# Mutational analysis of a minibinder against an MmcQ/YjbR family protein

The starting design was a 67-residue helical minibinder directed at an MmcQ/YjbR family DNA-binding protein from Actinomycetota.

Target sequence: MRARELRALCLEFNAAVEEFPFGPETSVFKVLGKMFALSALDGTPLTVNLKCDPDDAIRLREEHPAIAPGYHMNKRHWNTVTVGELPDRMVRELVEDSYDLVVAGLPRAERLRLDRG

Starting binder sequence: QSDEAFEQALELLAEEVEEMAEDLTEEEVDEEFEEFMELFRPTYNAEQIAEAEELYQRLKRAYFGRQ

Computed backbone of the complex, before any changes:
Amino acid sequence: MRARELRALCLEFNAAVEEFPFGPETSVFKVLGKMFALSALDGTPLTVNLKCDPDDAIRLREEHPAIAPGYHMNKRHWNTVTVGELPDRMVRELVEDSYDLVVAGLPRAERLRLDRG
Amino acid sequence: QSDEAFEQALELLAEEVEEMAEDLTEEEVDEEFEEFMELFRPTYNAEQIAEAEELYQRLKRAYFGRQ
Repeated sequence: MRARELRALCLEFNAAVEEFPFGPETSVFKVLGKMFALSALDGTPLTVNLKCDPDDAIRLREEHPAIAPGYHMNKRHWNTVTVGELPDRMVRELVEDSYDLVVAGLPRAERLRLDRG
Repeated sequence: QSDEAFEQALELLAEEVEEMAEDLTEEEVDEEFEEFMELFRPTYNAEQIAEAEELYQRLKRAYFGRQ
């Protein structure tokens, strides 16, 4: 999966937006004000920081060299994924899981806004 | 542009400190924060970095408090 495809994937989710709080080289993808993905899309290798269930994060890191403790992020809840070293389907599942975890943590009123849309 | 981006960056900082404080000791939060600030340093000037660090200290006091 290349950077353009990763960006498109992140933006396919309901209410997903892209912001640049750390300059144009670092994309932050948010749903209703909460980050679910961070990537320096021009980076080599291409990586993305994704939220993950703490138990799944430990298991994934043990099983996949491409998955490491989140860089710049709370390492209990975030992984850094080297995108080119995993099947595209697995990257899509990890991004979706991150989005779903962030949505699940939103206040009830915000979650209801997403269900309507 | 830099004002809006800086406000977004401070929002992320506040969110990360809140998440970290739920799971980590104060010492561990300090270590994670130093790494988090690597995102700020290339983008923001010394006054903005000092403001971010001051916000961090205020949030840390709120979450860990004095005993």

Helix 1 of the binder lay across target F22, V28, K30 and M35 and reached toward target K51, N74 and W78. The following loop met target R76 and H77, while helix 2 ran alongside target F22, Y71, H72 and K75.

All structures were modelled, and every binding outcome is a prediction drawn from the modelled interface, not a measurement. Each trial mutated the parent sequence, meaning the best binder up to that point.

## Trial 1. E19→I and E35→D

Together, E19→I and E35→D improved predicted binding. In helix 1, I19 still touched target H77 but gave up the salt bridge to target K51 and hydrogen bonds to target N74 and W78. Binder E16 took over those hydrogen bonds, perhaps compensating. In helix 2, the shorter D35 hydrogen-bonded to target H72 and kept the salt bridge to target K75. Both mutations were carried forward.

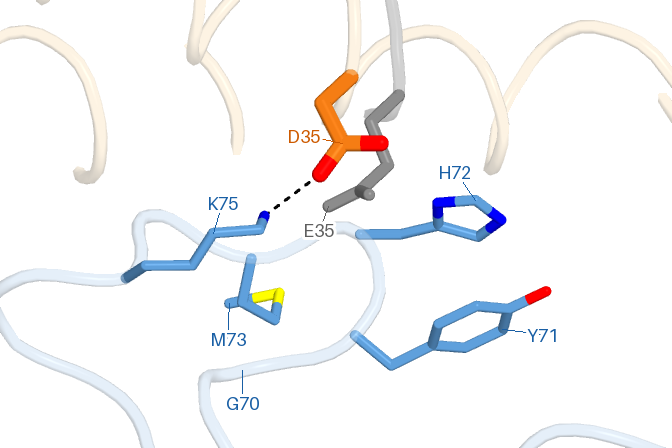
E35→D near target Y71, H72 and K75, with the old side chain gray, the new one orange and target residues blue. Dashes in these pictures mark polar contacts in a single prediction; the description keeps to bonds found in a majority of the models.

## Trial 2. L12→W and F40→L

The modelled interaction suffered greatly with L12→W and F40→L. Binder L12, in helix 1, had nestled among target P21, F22, V28, K30 and M35. Tryptophan reached only target M35 and M73, suggesting that its ring was too bulky for this hydrophobic patch. In helix 2, L40 preserved contact with target F22.

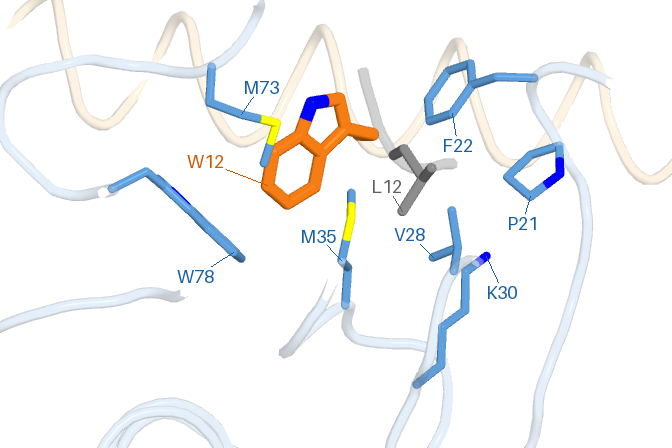
L12→W among target P21, F22, V28, K30, M35 and M73.

## Trial 3. Q8→M and D35→T

The Q8→M, D35→T variant was a weaker predicted binder than the parent sequence. M8, in helix 1, rested against target E19 as glutamine had. T35 still touched target H72 but lost both the hydrogen bond to it and the salt bridge to target K75, making removal of the carboxylate the likelier cause.

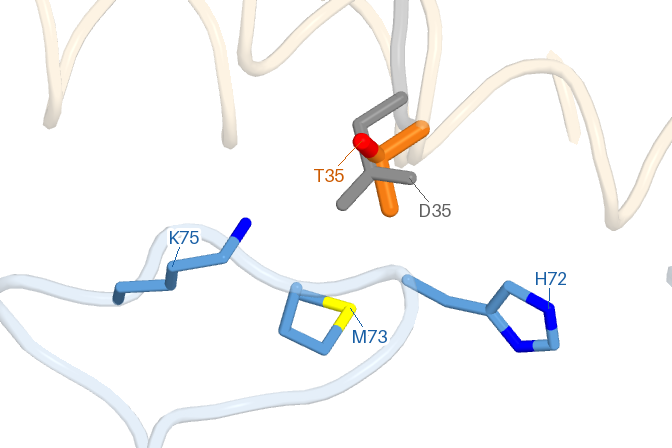
D35→T beside target H72 and K75.

## Trial 4. A5→F and F40→W

With A5→F and F40→W, the binder was expected to grip more loosely. Binder A5, early in helix 1, had only grazed the target, whereas F5 leaned on target P21. W40 stayed against target F22. Binder A9 and E16 lost contact with target F22 and M73, respectively, so the larger rings may have unsettled helix 1.

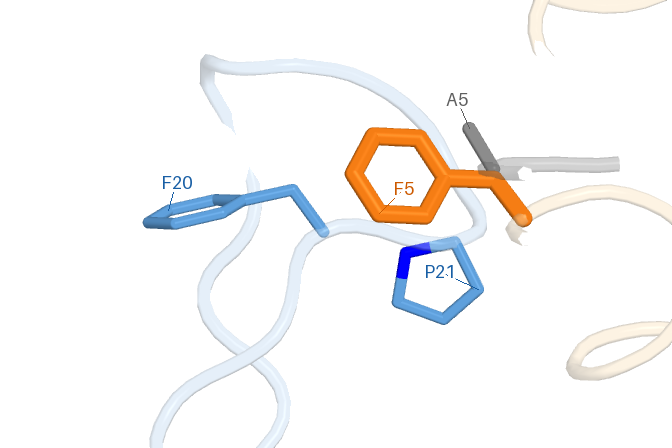
A5→F near target F20 and P21.

## Trial 5. A5→I and L12→W

Against the parent sequence, A5→I with L12→W was predicted to be far worse. I5 gained contact with target P21. W12 touched target F22, M35 and M73 but again lost target P21, V28 and K30. A second large decline, with a different accompanying mutation, pointed to tryptophan as a poor fit.

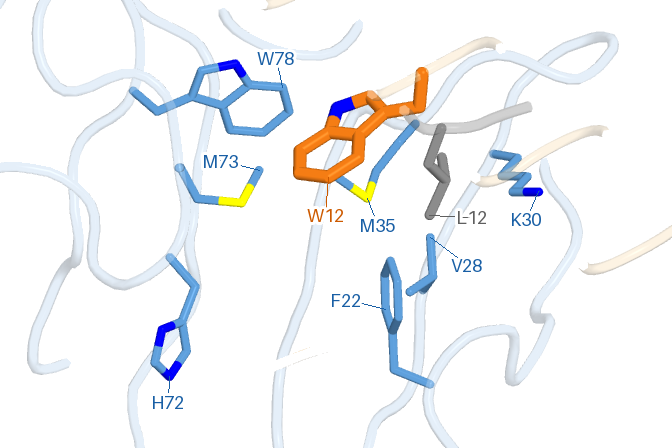
L12→W among target F22, V28, K30, M35 and M73.

## Trial 6. I19→E and L39→F

Introducing I19→E and L39→F strengthened predicted binding. Binder E19 recovered its bonds to target K51, N74 and W78. In helix 2, F39 kept leucine's contacts with target F22 and H72 and extended to target L38 and M73, plausibly filling a hydrophobic recess more completely. Both mutations entered the parent sequence, their separate contributions unresolved.

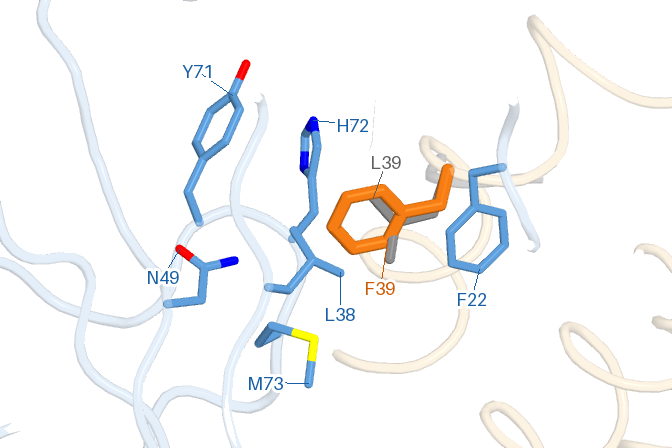
L39→F among target F22, L38, H72 and M73.

## Trial 7. Q8→L and D23→I

The computed interaction deteriorated sharply with Q8→L and D23→I. L8 added contact with target P21, but binder E11 lost its salt bridge to target K30. In the binder loop, I23 lay against target R76 and H77 without aspartate's salt bridge to the former or hydrogen bond to the latter. Nonpolar contact apparently could not replace these polar interactions.

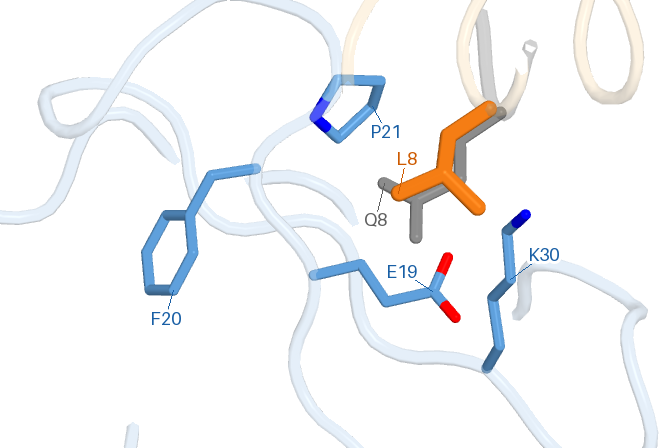
Q8→L near target E19, P21 and K30.

## Trial 8. E11→D and E32→N

The E11→D, E32→N variant was a much weaker predicted binder. D11, in helix 1, no longer paired with target K30. In helix 2, E32 had touched target N74 and held target K75 through a salt bridge and a bond to its backbone, whereas N32 merely brushed them. Both positions may have needed glutamate's reach toward lysine.

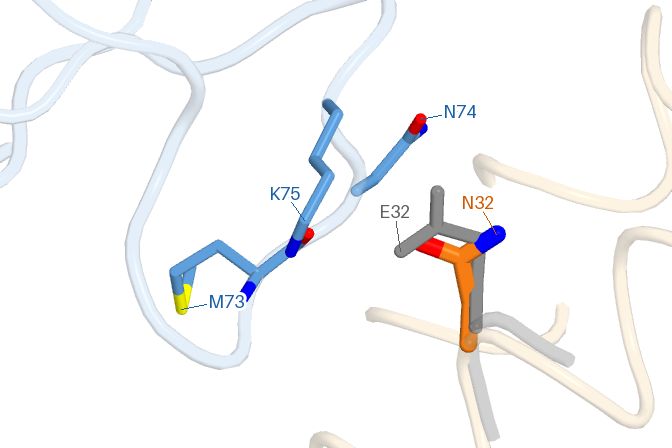
E32→N near target M73, N74 and K75.

## Trial 9. Q8→Y and F39→Y

Once Q8→Y and F39→Y were made, the modelled grip loosened. Y8 spread over target P21, V28 and K30 and bonded to the target G33 backbone. Y39 retained phenylalanine's contacts and added hydrogen bonds to target N49 and the Y71 backbone. However, binder L12 lost target P21 and V28, and binder E11 lost target K30. Y8 may have crowded these neighbours, or burying the Y39 hydroxyl may have been costly.

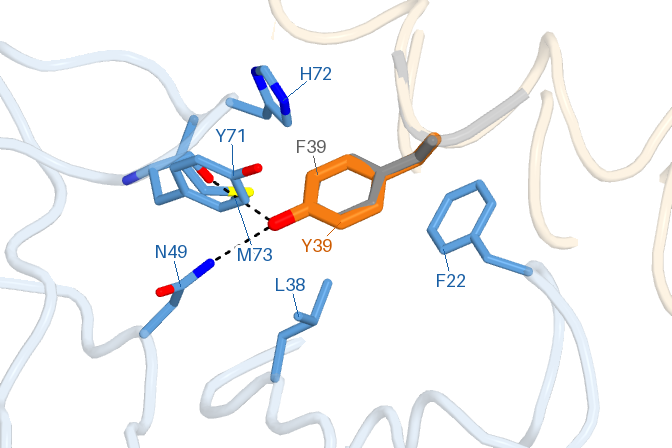
F39→Y among target F22, L38, N49, Y71 and H72.

## Trial 10. Q1→R and E19→D

Relative to the parent sequence, Q1→R with E19→D fared far worse in the prediction. At the binder's N-terminus, glutamine had scarcely met the target and arginine made no lasting contact. D19 kept the salt bridge to target K51 but lost target N74, H77 and W78, suggesting that it was too short to span this site.

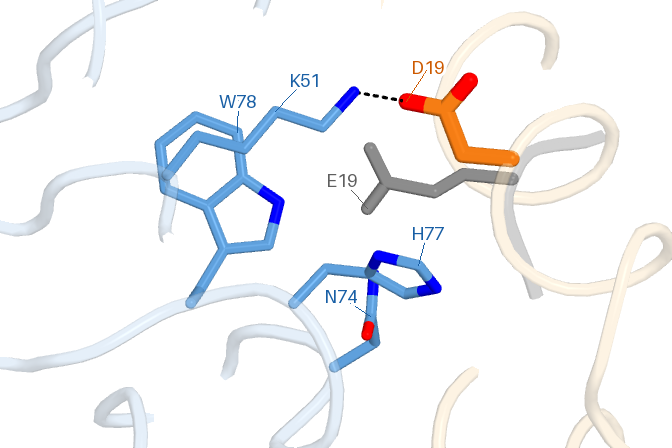
E19→D near target K51, N74, H77 and W78.

## Trial 11. L12→V and E15→Q

The combination of L12→V and E15→Q improved predicted binding. The smaller V12 retained only target F22 and M35. One helical turn away, Q15 kept glutamate's contact with target K34 and also engaged target M35, hydrogen-bonding to its backbone. Binder Q8 gained a backbone hydrogen bond with target K30. Helix 1 may have seated better with less bulk, and both mutations were carried forward.

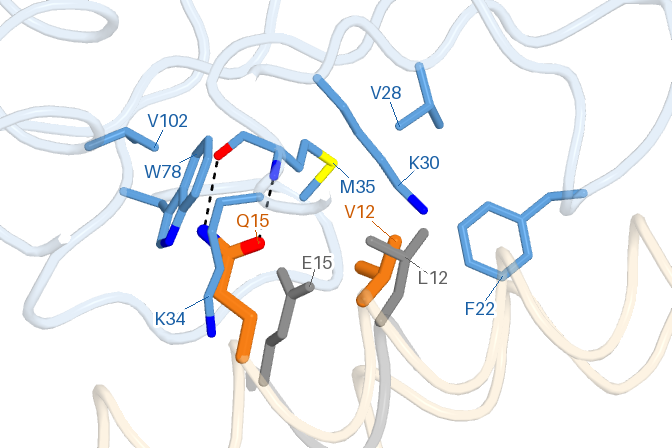
L12→V and E15→Q near target F22, K30, K34 and M35.

## Trial 12. E11→M and E16→Y

The predicted interaction suffered heavily under E11→M and E16→Y. M11 touched target G33 and removed a like-charge approach to target E19, but forfeited the salt bridge to target K30. Y16, in helix 1, remained against target M73 and N74 without glutamate's hydrogen bonds to N74. These polar losses probably outweighed any relief from repulsion.

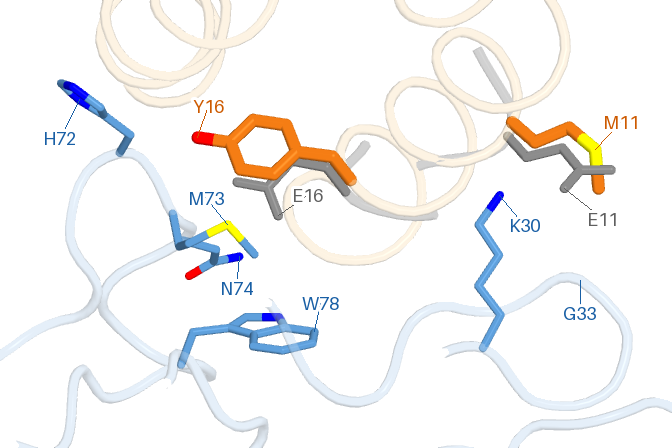
E16→Y and E11→M near target K30, G33, M73 and N74.

## Trial 13. E19→Q and E38→Q

The E19→Q, E38→Q variant was about equal to the parent sequence in predicted binding and was not retained. Q19 lost the salt bridge to target K51 and a backbone bond with target H77, but still touched both and hydrogen-bonded to target N74 and W78. Q38, in helix 2, stayed against target H72. Neither charge appeared essential.

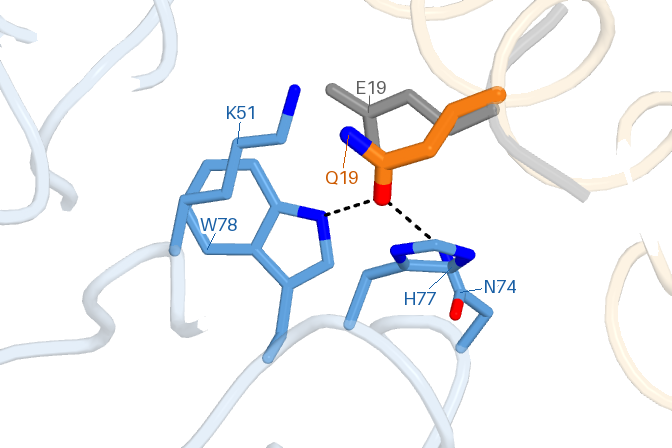
E19→Q near target K51, N74, H77 and W78.

## Trial 14. A5→N and D35→Y

After A5→N and D35→Y, the binder was expected to hold the target less tightly. N5, like alanine, only skimmed target F20 and P21. Y35 was left with a backbone hydrogen bond to target H72 and no salt bridge to target K75. As with threonine, the result suggested a preference for an acid here.

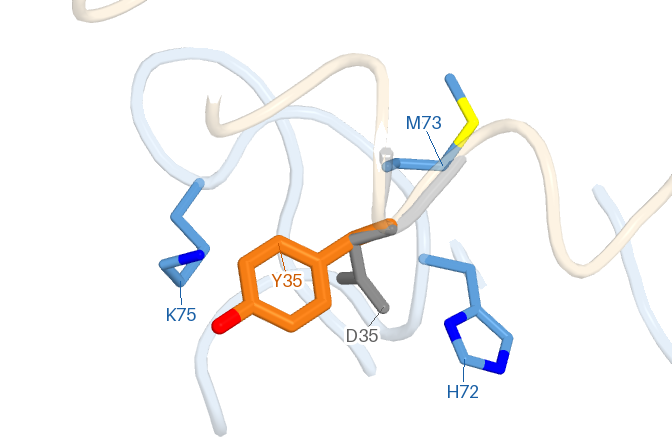
D35→Y beside target H72 and K75.

## Trial 15. E18→D and D23→F

Compared with the parent sequence, E18→D with D23→F gave worse predicted binding. Shortening binder E18, in helix 1, broke its salt bridge to target K34. F23 rested on target R76 and H77 but, like isoleucine, formed no polar bond to either. Either loss could have accounted for the decline.

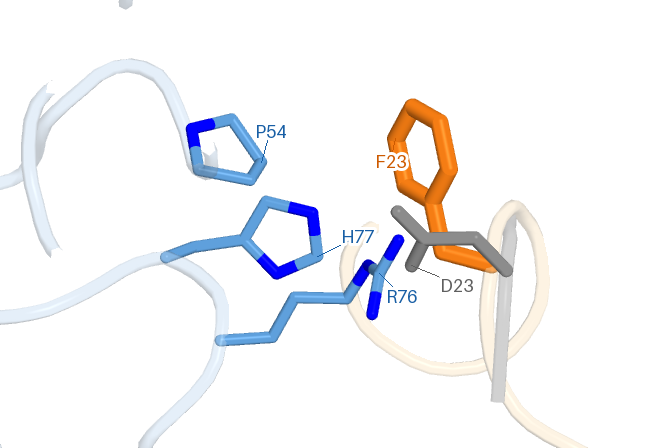
D23→F near target P54, R76 and H77.

## Trial 16. E19→I and D23→E

Pairing E19→I with D23→E left predicted binding about unchanged, and neither mutation was kept. I19 traded its polar bonds for nonpolar contact with target K51, H77 and W78, while binder E16 picked up a hydrogen bond to W78. E23 lost the salt bridge to target R76 but gained a backbone bond with it and kept the hydrogen bond to target H77. These exchanges may have balanced out.

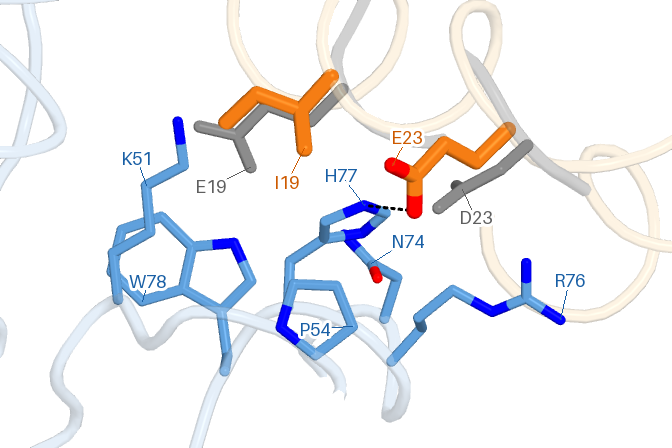
E19→I and D23→E near target K51, N74, R76, H77 and W78.

## Final design and target preferences

The best design came from trial 11 and differed from the start by L12→V, E15→Q, E35→D and L39→F. Its modelled interface was confident, and its predicted binding was far better than that of the starting design.

Final binder sequence: QSDEAFEQALEVLAQEVEEMAEDLTEEEVDEEFEDFMEFFRPTYNAEQIAEAEELYQRLKRAYFGRQ

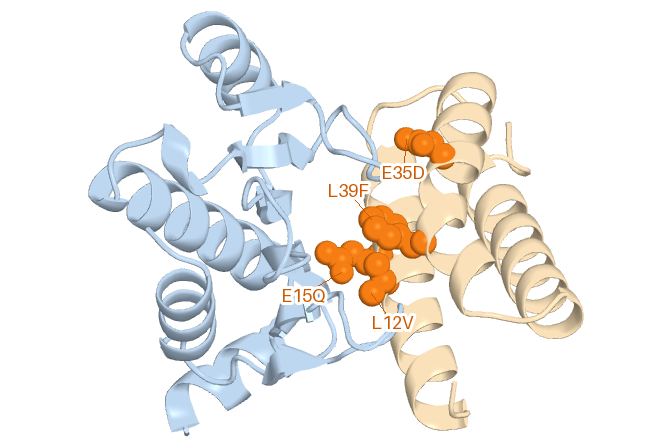
The final complex, with the target pale blue, the binder pale orange and side chains differing from the start as orange spheres.

Because mutations were paired, preferences at individual positions remain inferences. The predictions favored a fitted hydrophobic core around target F22, M35 and M73, with a modest aliphatic side chain at binder position 12 and phenylalanine at 39 and 40. Glutamine at 15 suited the target M35 backbone.

Around this core, the predictions favored acids facing target lysines: binder E11 toward K30, E18 toward K34, and E32 and D35 toward K75. They also favored hydrogen-bond acceptors at binder 16 and 23, facing target N74 and H77. Binder position 19 tolerated glutamate, glutamine or isoleucine, all of which maintained contact with target H77.

The predictions disfavored tryptophan at binder 12, added bulk at 5 and 8, shortened acids at 11, 18 and 19, and hydrophobic replacements for the polar residues bordering the core, even where these created new contacts.